# Replacements at a Helical Face of a DUF2007 Domain

The target is a DUF2007 domain-containing protein, and the binder is a 90-residue minibinder. Every structure and every outcome below is computed; nothing has been measured in a laboratory.

Target sequence: MKFETIAQVRDANVARIVRVALRAHGFHPLEPGDGGLPGVPNLFGPEGEGIDVPESEVADATLLVGELLKDMNRTDT

Starting design of the binder: DEEIVIDIPSSISFEEAEEYAEKIEELLKGRGVENVRILVLESKKYIYILIEFDSPKVVFKFKRADGARVYARRDGDFMAILIIIKKKPQ

Modelled complex:
Amino acid sequence: MKFETIAQVRDANVARIVRVALRAHGFHPLEPGDGGLPGVPNLFGPEGEGIDVPESEVADATLLVGELLKDMNRTDT
Amino acid sequence: DEEIVIDIPSSISFEEAEEYAEKIEELLKGRGVENVRILVLESKKYIYILIEFDSPKVVFKFKRADGARVYARRDGDFMAILIIIKKKPQ
């Protein structure tokens, strides 16, 4: 099964919200990798967390995520 | 099975949403629910409240005013609920 990254999200709380919204609409986002280190929350790279979905879901999932992120990632503007 | 009824307003301020989240957390903890986590995020137009917990028994029912959106999923004992409410004008 192939997964594609449809968004990169710097804020872990935003990423969590996005994945919940995707699952609620019937999509199957990949759970975030955890690395297993307790008390070290910043193991992600500077681009943040990838939101990954199965290849078959990419088109529709991207639309939902795009709508959510436009509202939630407004700190740039 | 325990049922929690939540009234969702048509609009809310960030401060009101934080109070709302505290009340929901108290309700869940009062019913013995474990691993309760509630996040409140603010954007320009909306307030997002994410409620996550582990319980096979607790079920939420939402009484919504206009315009609020609710997304819920259950995965085994895990429950996640996302509530999206318009921000009150400031």
């Amino acid at each position: 099964m192939k997964f594609e990254t449809i968004a990169q999200v710097r804020d872990a709380n935003v990423a969590r919200i996005v994945r919940v919204a995707l699952r609620a609409h019937g999509f199957h986002p990949l759970e975030p990798g955890d690395g297993g280190l307790p008390g070290v929350p910043n193991l992600f790279g500077p681009e943040g967390e990838g939101i990954d979905v199965p290849e078959s879901e990419v088109a529709d999932a991207t639309l939902l995520v795009g709508e959510l992120l436009k509202d939630m990632n407004r700190t740039d503007t | 099975d325990e049922e929690i009824v939540i009234d969702i307003p048509s609009s809310i301020s960030f401060e009101e949403a934080e109070e709302y989240a505290e009340k929901i957390e108290e309700l869940l903890k009062g019913r013995g629910v474990e691993n309760v986590r509630i996040l409140v995020l603010e954007s320009k137009k909306y307030i997002y409240i994410l409620i996550e917990f582990d319980s096979p028994k607790v079920v939420f029912k939402f009484k919504r005013a206009d315009g609020a959106r609710v997304y819920a999923r259950r995965d085994g004992d895990f429950m996640a609920i996302l509530i999206i409410i318009k921000k009150k004008p400031q």

## The site

The binder meets a largely helical surface of the target. Its nonpolar part includes V14, I17, V20, A21 and A24. Positive charge sits alongside at R16 and R23, with N13 and H25 nearby. A second patch holds D71, which is negatively charged, followed by M72, N73 and R74.

The starting design covers this surface mainly with strands. L41, Y48, L50 and L82 all pack on I17, while the loop at positions 43 and 44 and strand 3 reach the D71 patch. Strand 5 lies near R23, A24 and H25.

Each trial makes its replacements in the working design, meaning the best design so far. At first, that is the starting design.

## Trial 1: E52I and Y71S

What happens when E becomes I at position 52, on strand 3, and Y becomes S at position 71, on strand 5?

Result: The variant underperforms the working design in silico, so E52 and Y71 stay. In the working design, E52 packs on the target's R16 and forms a salt bridge with it, while Y71 packs on A24 and H25. The model finds no placement of the variant that can be trusted, so its new contacts cannot be read. A likely reason is that isoleucine has no charge to pair with R16 and serine is too small to replace tyrosine's packing, though the trial cannot separate the two.

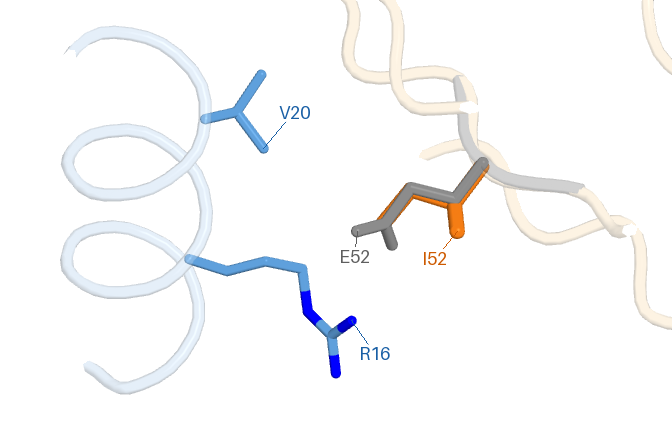
Close-up of E52I, with the variant laid onto the earlier design's pose: old side chain gray, new one orange, and target residues R16 and V20 blue. The close-ups each come from a single predicted structure, whose polar contacts are dashed; the text follows the consensus of the predictions, so the two can differ.

## Trial 2: K44Q, L50I, R73K and L82F

Four positions change together: K to Q at 44 in the loop, L to I at 50 on strand 3, R to K at 73 on strand 5, and L to F at 82 on strand 6. Is the set an improvement?

Result: No, the variant is predicted to bind more weakly, and all four replacements are dropped. Before the change, K44 packs on R74, L50 on R16, I17 and V20, and L82 on I17. R73 packs on R23 despite the like charge. Again the prediction gives no dependable pose, so the contacts do not show which replacement matters.

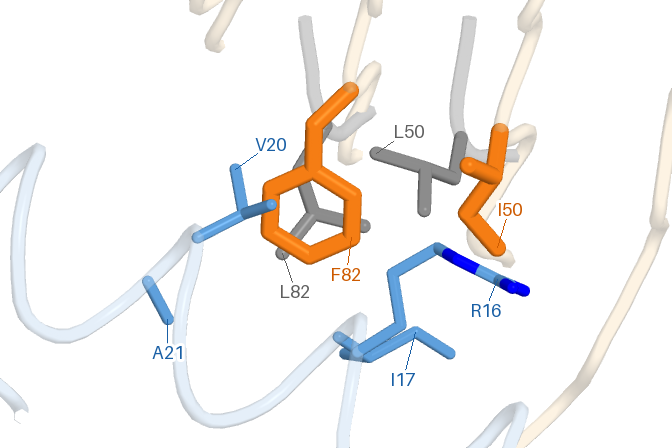
Close-up of L82F and L50I, with target residues R16, I17, V20 and A21.

## Trial 3: R37Y, K45H and Y48L

Suppose R becomes Y at position 37 on strand 2, K becomes H at position 45 in the loop, and Y becomes L at position 48 on strand 3. Which design comes out ahead?

Result: Neither does; the two are predicted to bind about equally well, and the working design stays unchanged. R37 had placed its positive charge near R16, whereas Y37 packs on that residue. H45 gains a hydrogen bond to D71, which K45 only grazed. L48 still packs on I17 but gives up Y48's packing on M72 and its hydrogen bond to D71. These gains and losses may roughly cancel, since leucine has no polar group to replace the tyrosine's.

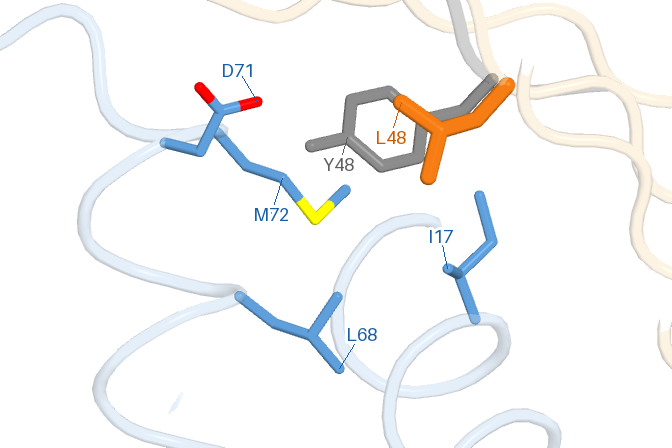
Close-up of Y48L, with target residues I17, L68, D71 and M72.

## Trial 4: R73Y

Here a single residue changes, R to Y at position 73 on strand 5. Does the variant do better or worse?

Result: It outperforms the working design in silico, and Y73 is carried forward. R73 packs on R23 while bringing a second positive charge close to it. Y73 still packs on R23 and also reaches V20 and A24. The probable reason is that tyrosine removes the like-charge clash and offers an aromatic surface to nonpolar neighbors. Because nothing else changes, the predicted gain belongs to this replacement.

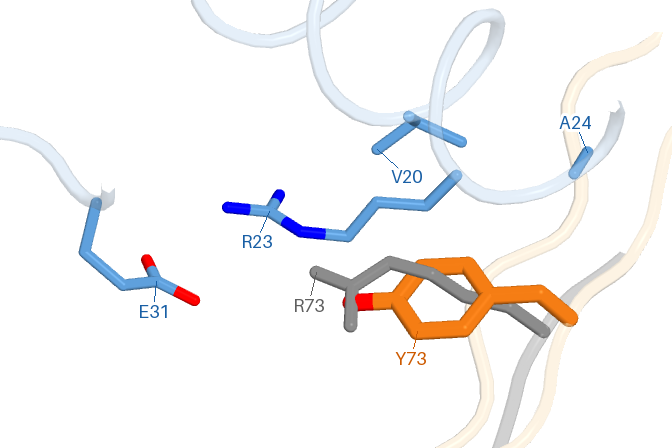
Close-up of R73Y, with target residues V20, R23, A24 and E31.

## Trial 5: L39E

Position 39, on strand 2, goes from L to E with no other change. What does a negative charge do there?

Result: The variant is predicted to bind more weakly, so L39 remains. The leucine packs on N13. The glutamate instead forms a salt bridge with R16, but L41 no longer packs on V14, nor L50 on I17. The new charge pair apparently does not repay the loss of nonpolar packing around it.

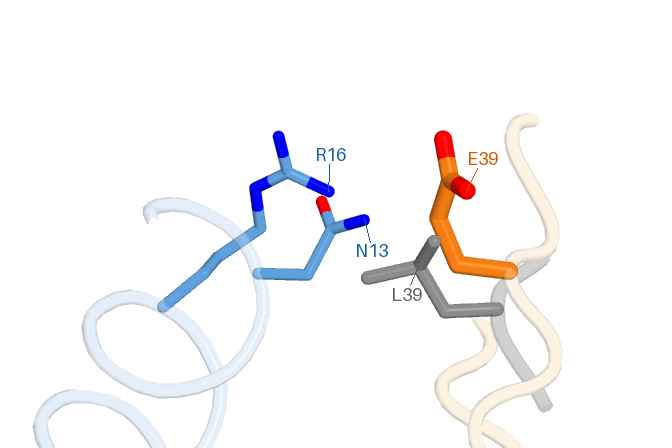
Close-up of L39E, with target residues N13 and R16.

## Trial 6: E42K, E52L and A72S

Now E becomes K at position 42 on strand 2, E becomes L at position 52 on strand 3, and A becomes S at position 72 on strand 5. Does the working design give way?

Result: It does not, because the variant underperforms in silico. The clearest contact change is at position 52, where E52 packs on R16 and L52 hardly meets it. Leucine cannot offer R16 an opposite charge, which may contribute. Position 42 has no lasting contact with the target before or after, and position 72 has only a faint one with A24 in both designs. With three replacements made at once, the blame cannot be assigned firmly.

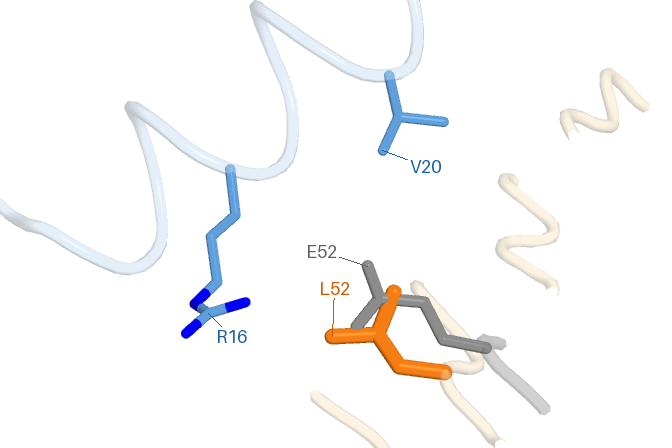
Close-up of E52L, with target residues R16 and V20.

## Trial 7: L39V, S43G and Y46F

Three positions change: L to V at 39 on strand 2, S to G at 43 in the loop, and Y to F at 46 on strand 3. How does this set compare?

Result: The variant is predicted to bind more tightly, and all three replacements enter the working design. V39 packs on N13 as L39 did, and F46 packs on D71 as Y46 did. S43 had hydrogen-bonded to the backbone of D71 and packed on M72; G43 makes only slight contact with either. Its neighbors do more, however. K44 now packs on D71 and shares a backbone-to-backbone hydrogen bond with it, and the backbone of K45 hydrogen-bonds to D71 too. The smaller glycine may let the loop settle closer, but the three replacements are not tested separately.

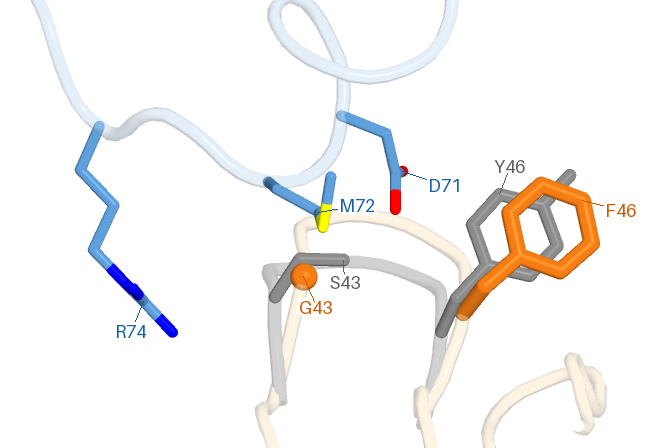
Close-up of S43G and Y46F, with target residues D71, M72 and R74.

## Trial 8: I8L, K44R, K45R and Y71L

This set takes I to L at position 8 on strand 1, K to R at positions 44 and 45 in the loop, and Y to L at position 71 on strand 5. Is it better than the working design?

Result: Yes, it outperforms in silico, and all four replacements are kept. R44 and R45 preserve the backbone hydrogen bonds to D71. R44 also packs on R74, although that places two positive charges close together. L71 keeps the packing on H25 and exchanges A24 for A21. Position 8 has no steady contact with the target in either design. Leucine's nonpolar side chain suits A21, which may help, but the gain cannot be credited to any one replacement.

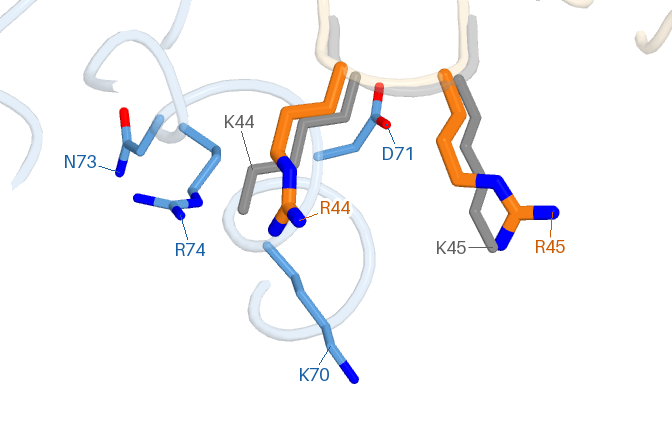
Close-up of K44R and K45R, with target residues K70, D71, N73 and R74.

## Trial 9: R37Q, E52Q and L71I

What if two charged residues become neutral, R to Q at 37 on strand 2 and E to Q at 52 on strand 3, while L becomes I at 71 on strand 5?

Result: The variant is predicted to bind more weakly, and the working design holds. R37 packs on R16 despite the like charge, but Q37 only brushes it. Q52 still packs on R16. I71 loses the leucine's firm packing on A21 and H25, and L82 no longer packs on A21, while Y73 gains packing on A24. Overall, reduced packing is a plausible reason, shared among replacements that cannot be separated.

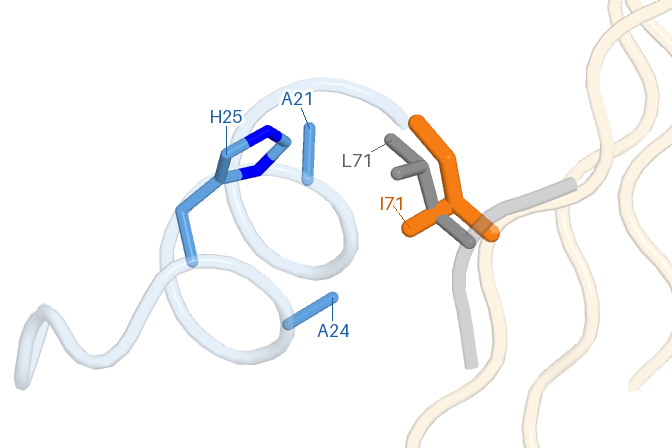
Close-up of L71I, with target residues A21, A24 and H25.

## Trial 10: L41K and I51V

Position 41 on strand 2 goes from L to K, and position 51 on strand 3 from I to V. Can a charged residue stand in at 41?

Result: The variant is predicted to bind about as tightly as the working design, which is retained. L41 packs on N13, V14, I17 and M72. K41 keeps V14 and I17, loses the other two, and gains a salt bridge with D11. That pairing of opposite charges may offset the lost packing. Position 51 has no steady contact with the target either way.

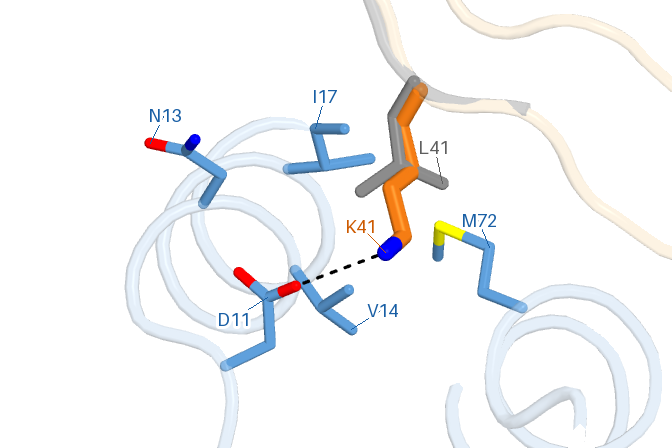
Close-up of L41K, with target residues D11, N13, V14, I17 and M72.

## Trial 11: I12V, L41K, K57D and A72E

L to K at position 41 returns, now with I to V at 12 and K to D at 57, both in loops, and A to E at 72 on strand 5. Does the new company matter?

Result: There is no clear predicted difference, and none of the four is adopted. K41 again trades packing on N13 and M72 for a salt bridge with D11. Positions 12 and 57 stay out of steady contact, and position 72 still touches A24 only lightly. R44 stops packing on R74. The exchange at 41 again looks close to even.

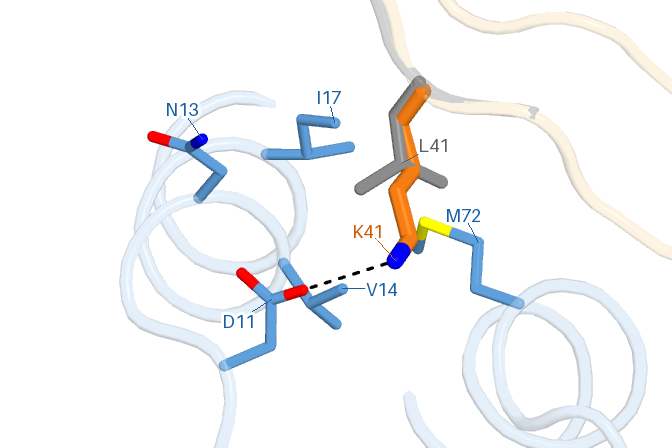
Close-up of L41K, with target residues D11, N13, V14, I17 and M72.

## Trial 12: R37K, R44K and L82F

Two arginines become lysines, at position 37 on strand 2 and 44 in the loop, and L becomes F at position 82 on strand 6. How much do such similar residues alter the prediction?

Result: A great deal, as the variant is predicted to bind far more weakly and is rejected. K37 stays near R16 without packing on it. K44 keeps the backbone-to-backbone hydrogen bond with D71 but loses a further backbone hydrogen bond and the packing on R74, while gaining N73. F82 packs on I17 and A21, just as L82 did. Around them, L41 loses N13, Y48 loses I17, and L71 exchanges A21 for A24. Phenylalanine's bulk may disturb its neighbors, but these contacts do not fully explain so large a drop.

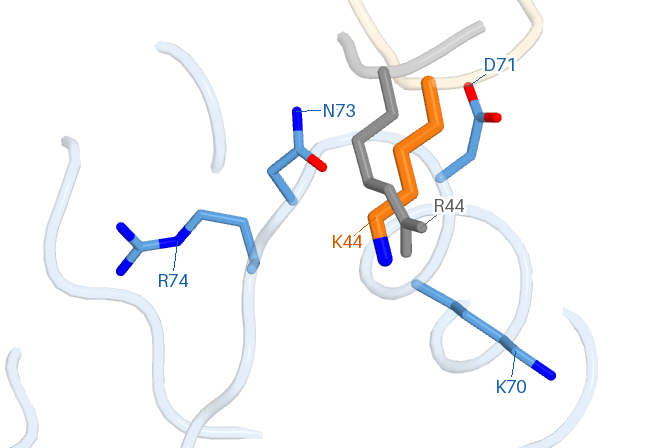
Close-up of R44K, with target residues K70, D71, N73 and R74.

## Trial 13: D1S and A68V

Both replacements fall in loops: D to S at position 1 and A to V at position 68. Can they affect the outcome?

Result: The variant outperforms the working design in silico, and both are carried forward. Neither position has a steady contact with the target, before or after, so the contacts offer no explanation for the gain.

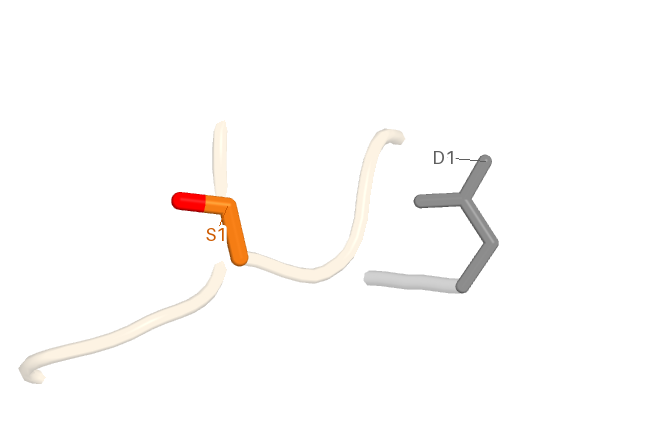
Close-up of D1S, with the old binder laid onto the new pose and no target residue close enough to be drawn.

## Trial 14: E18R, L41K and K61E

L to K at position 41 is tried in the updated working design, alongside E to R at 18 on helix 1 and K to E at 61 on strand 4. Does the balance shift?

Result: The predicted binding is about the same, and the working design does not change. K41 forms its salt bridge with D11 and this time keeps M72 as well as V14 and I17, losing only N13. Positions 18 and 61 make no steady contact. Charge pairing again seems to compensate for a little lost packing.

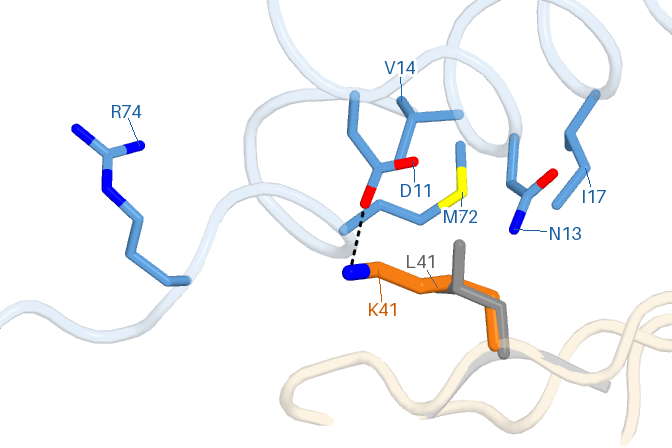
Close-up of L41K, with target residues D11, N13, V14, I17, M72 and R74.

## Trial 15: L27K and L41K

Here L becomes K twice, at position 27 on helix 1 and at position 41 on strand 2. Is either design favored?

Result: Neither is, to any clear degree, so both leucines stay. K41 repeats the pattern of the previous trial, gaining D11 and losing N13. Position 27 has no steady contact with the target. The similar result fits the same near-even trade at 41.

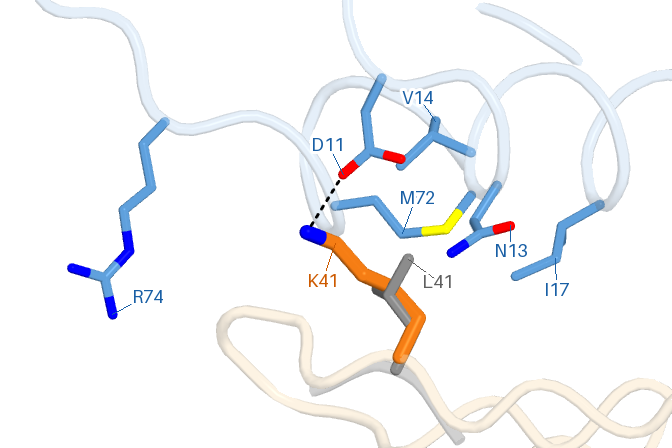
Close-up of L41K, with target residues D11, N13, V14, I17, M72 and R74.

## Trial 16: F46M, E52R, A72S and A80K

Four positions change: F to M at 46 and E to R at 52, both on strand 3, A to S at 72 on strand 5, and A to K at 80 on strand 6. What is the combined effect?

Result: The variant underperforms in silico, and none of the four is kept. E52 packs on R16 and forms a salt bridge with it; R52 has no steady contact, and R37 also loses its packing on R16. A positive charge at 52 probably repels R16. M46 keeps F46's contacts with D71, including the backbone hydrogen bond, K80 still packs on V20, and S72 touches A24 as lightly as A72 did. The contacts therefore point to position 52, without proving it.

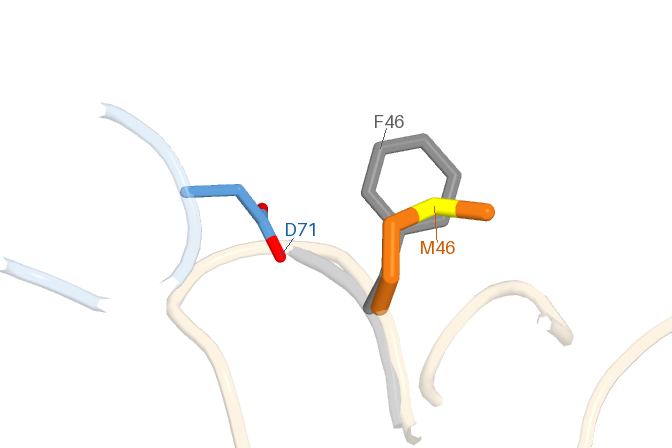
Close-up of F46M, with target residue D71.

## The final design

The best design overall is the one set by D1S and A68V. It is predicted to bind far more tightly than the starting design.

Final design: SEEIVIDLPSSISFEEAEEYAEKIEELLKGRGVENVRIVVLEGRRFIYILIEFDSPKVVFKFKRADGVRVLAYRDGDFMAILIIIKKKPQ

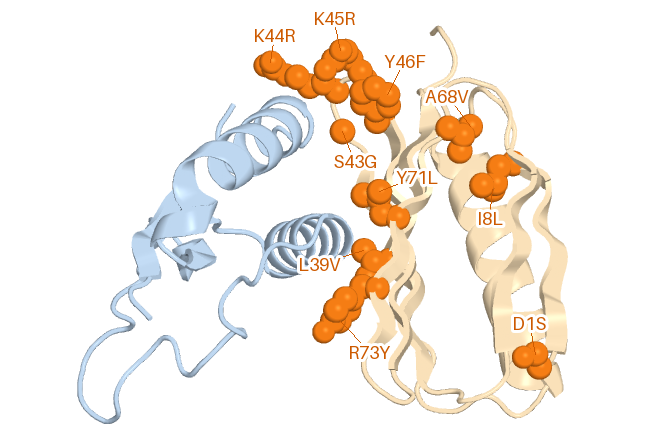
The whole final complex, with the target pale blue, the binder pale orange, and the side chains that differ from the start shown as orange spheres.

## What this target wants from a binder

The predictions favor a nonpolar center. L41, Y48, L50 and L82 pack on I17, with L50 and A80 also on V20 and L82 on A21. Position 82 seems best left as leucine, since phenylalanine appears only in two losing sets. Position 41 is more tolerant: lysine holds its own in four trials, apparently by pairing with D11.

At the edges, charge matters. Position 52 favors glutamate, which can pair with R16. Isoleucine, leucine, glutamine and arginine all appear there in losing sets, though never alone. At 73, tyrosine beats arginine in a direct test, so a positive charge facing R23 is best avoided. At 39, glutamate loses on its own, while valine belongs to a winning set; a modest nonpolar residue looks suitable.

Position 71 favors a side chain that packs well on H25 and the nearby alanines. Leucine arrives in a winning set, while serine and isoleucine sit in losing ones. For D71, the predictions favor a loop at 43 to 45 whose backbone can hydrogen-bond to it, with glycine at 43 and arginines after it, followed by F46 and Y48. The separate shares of these loop residues remain unknown.

Finally, the gain from positions 1 and 68 is a reminder that some predicted improvements have no visible cause at the interface.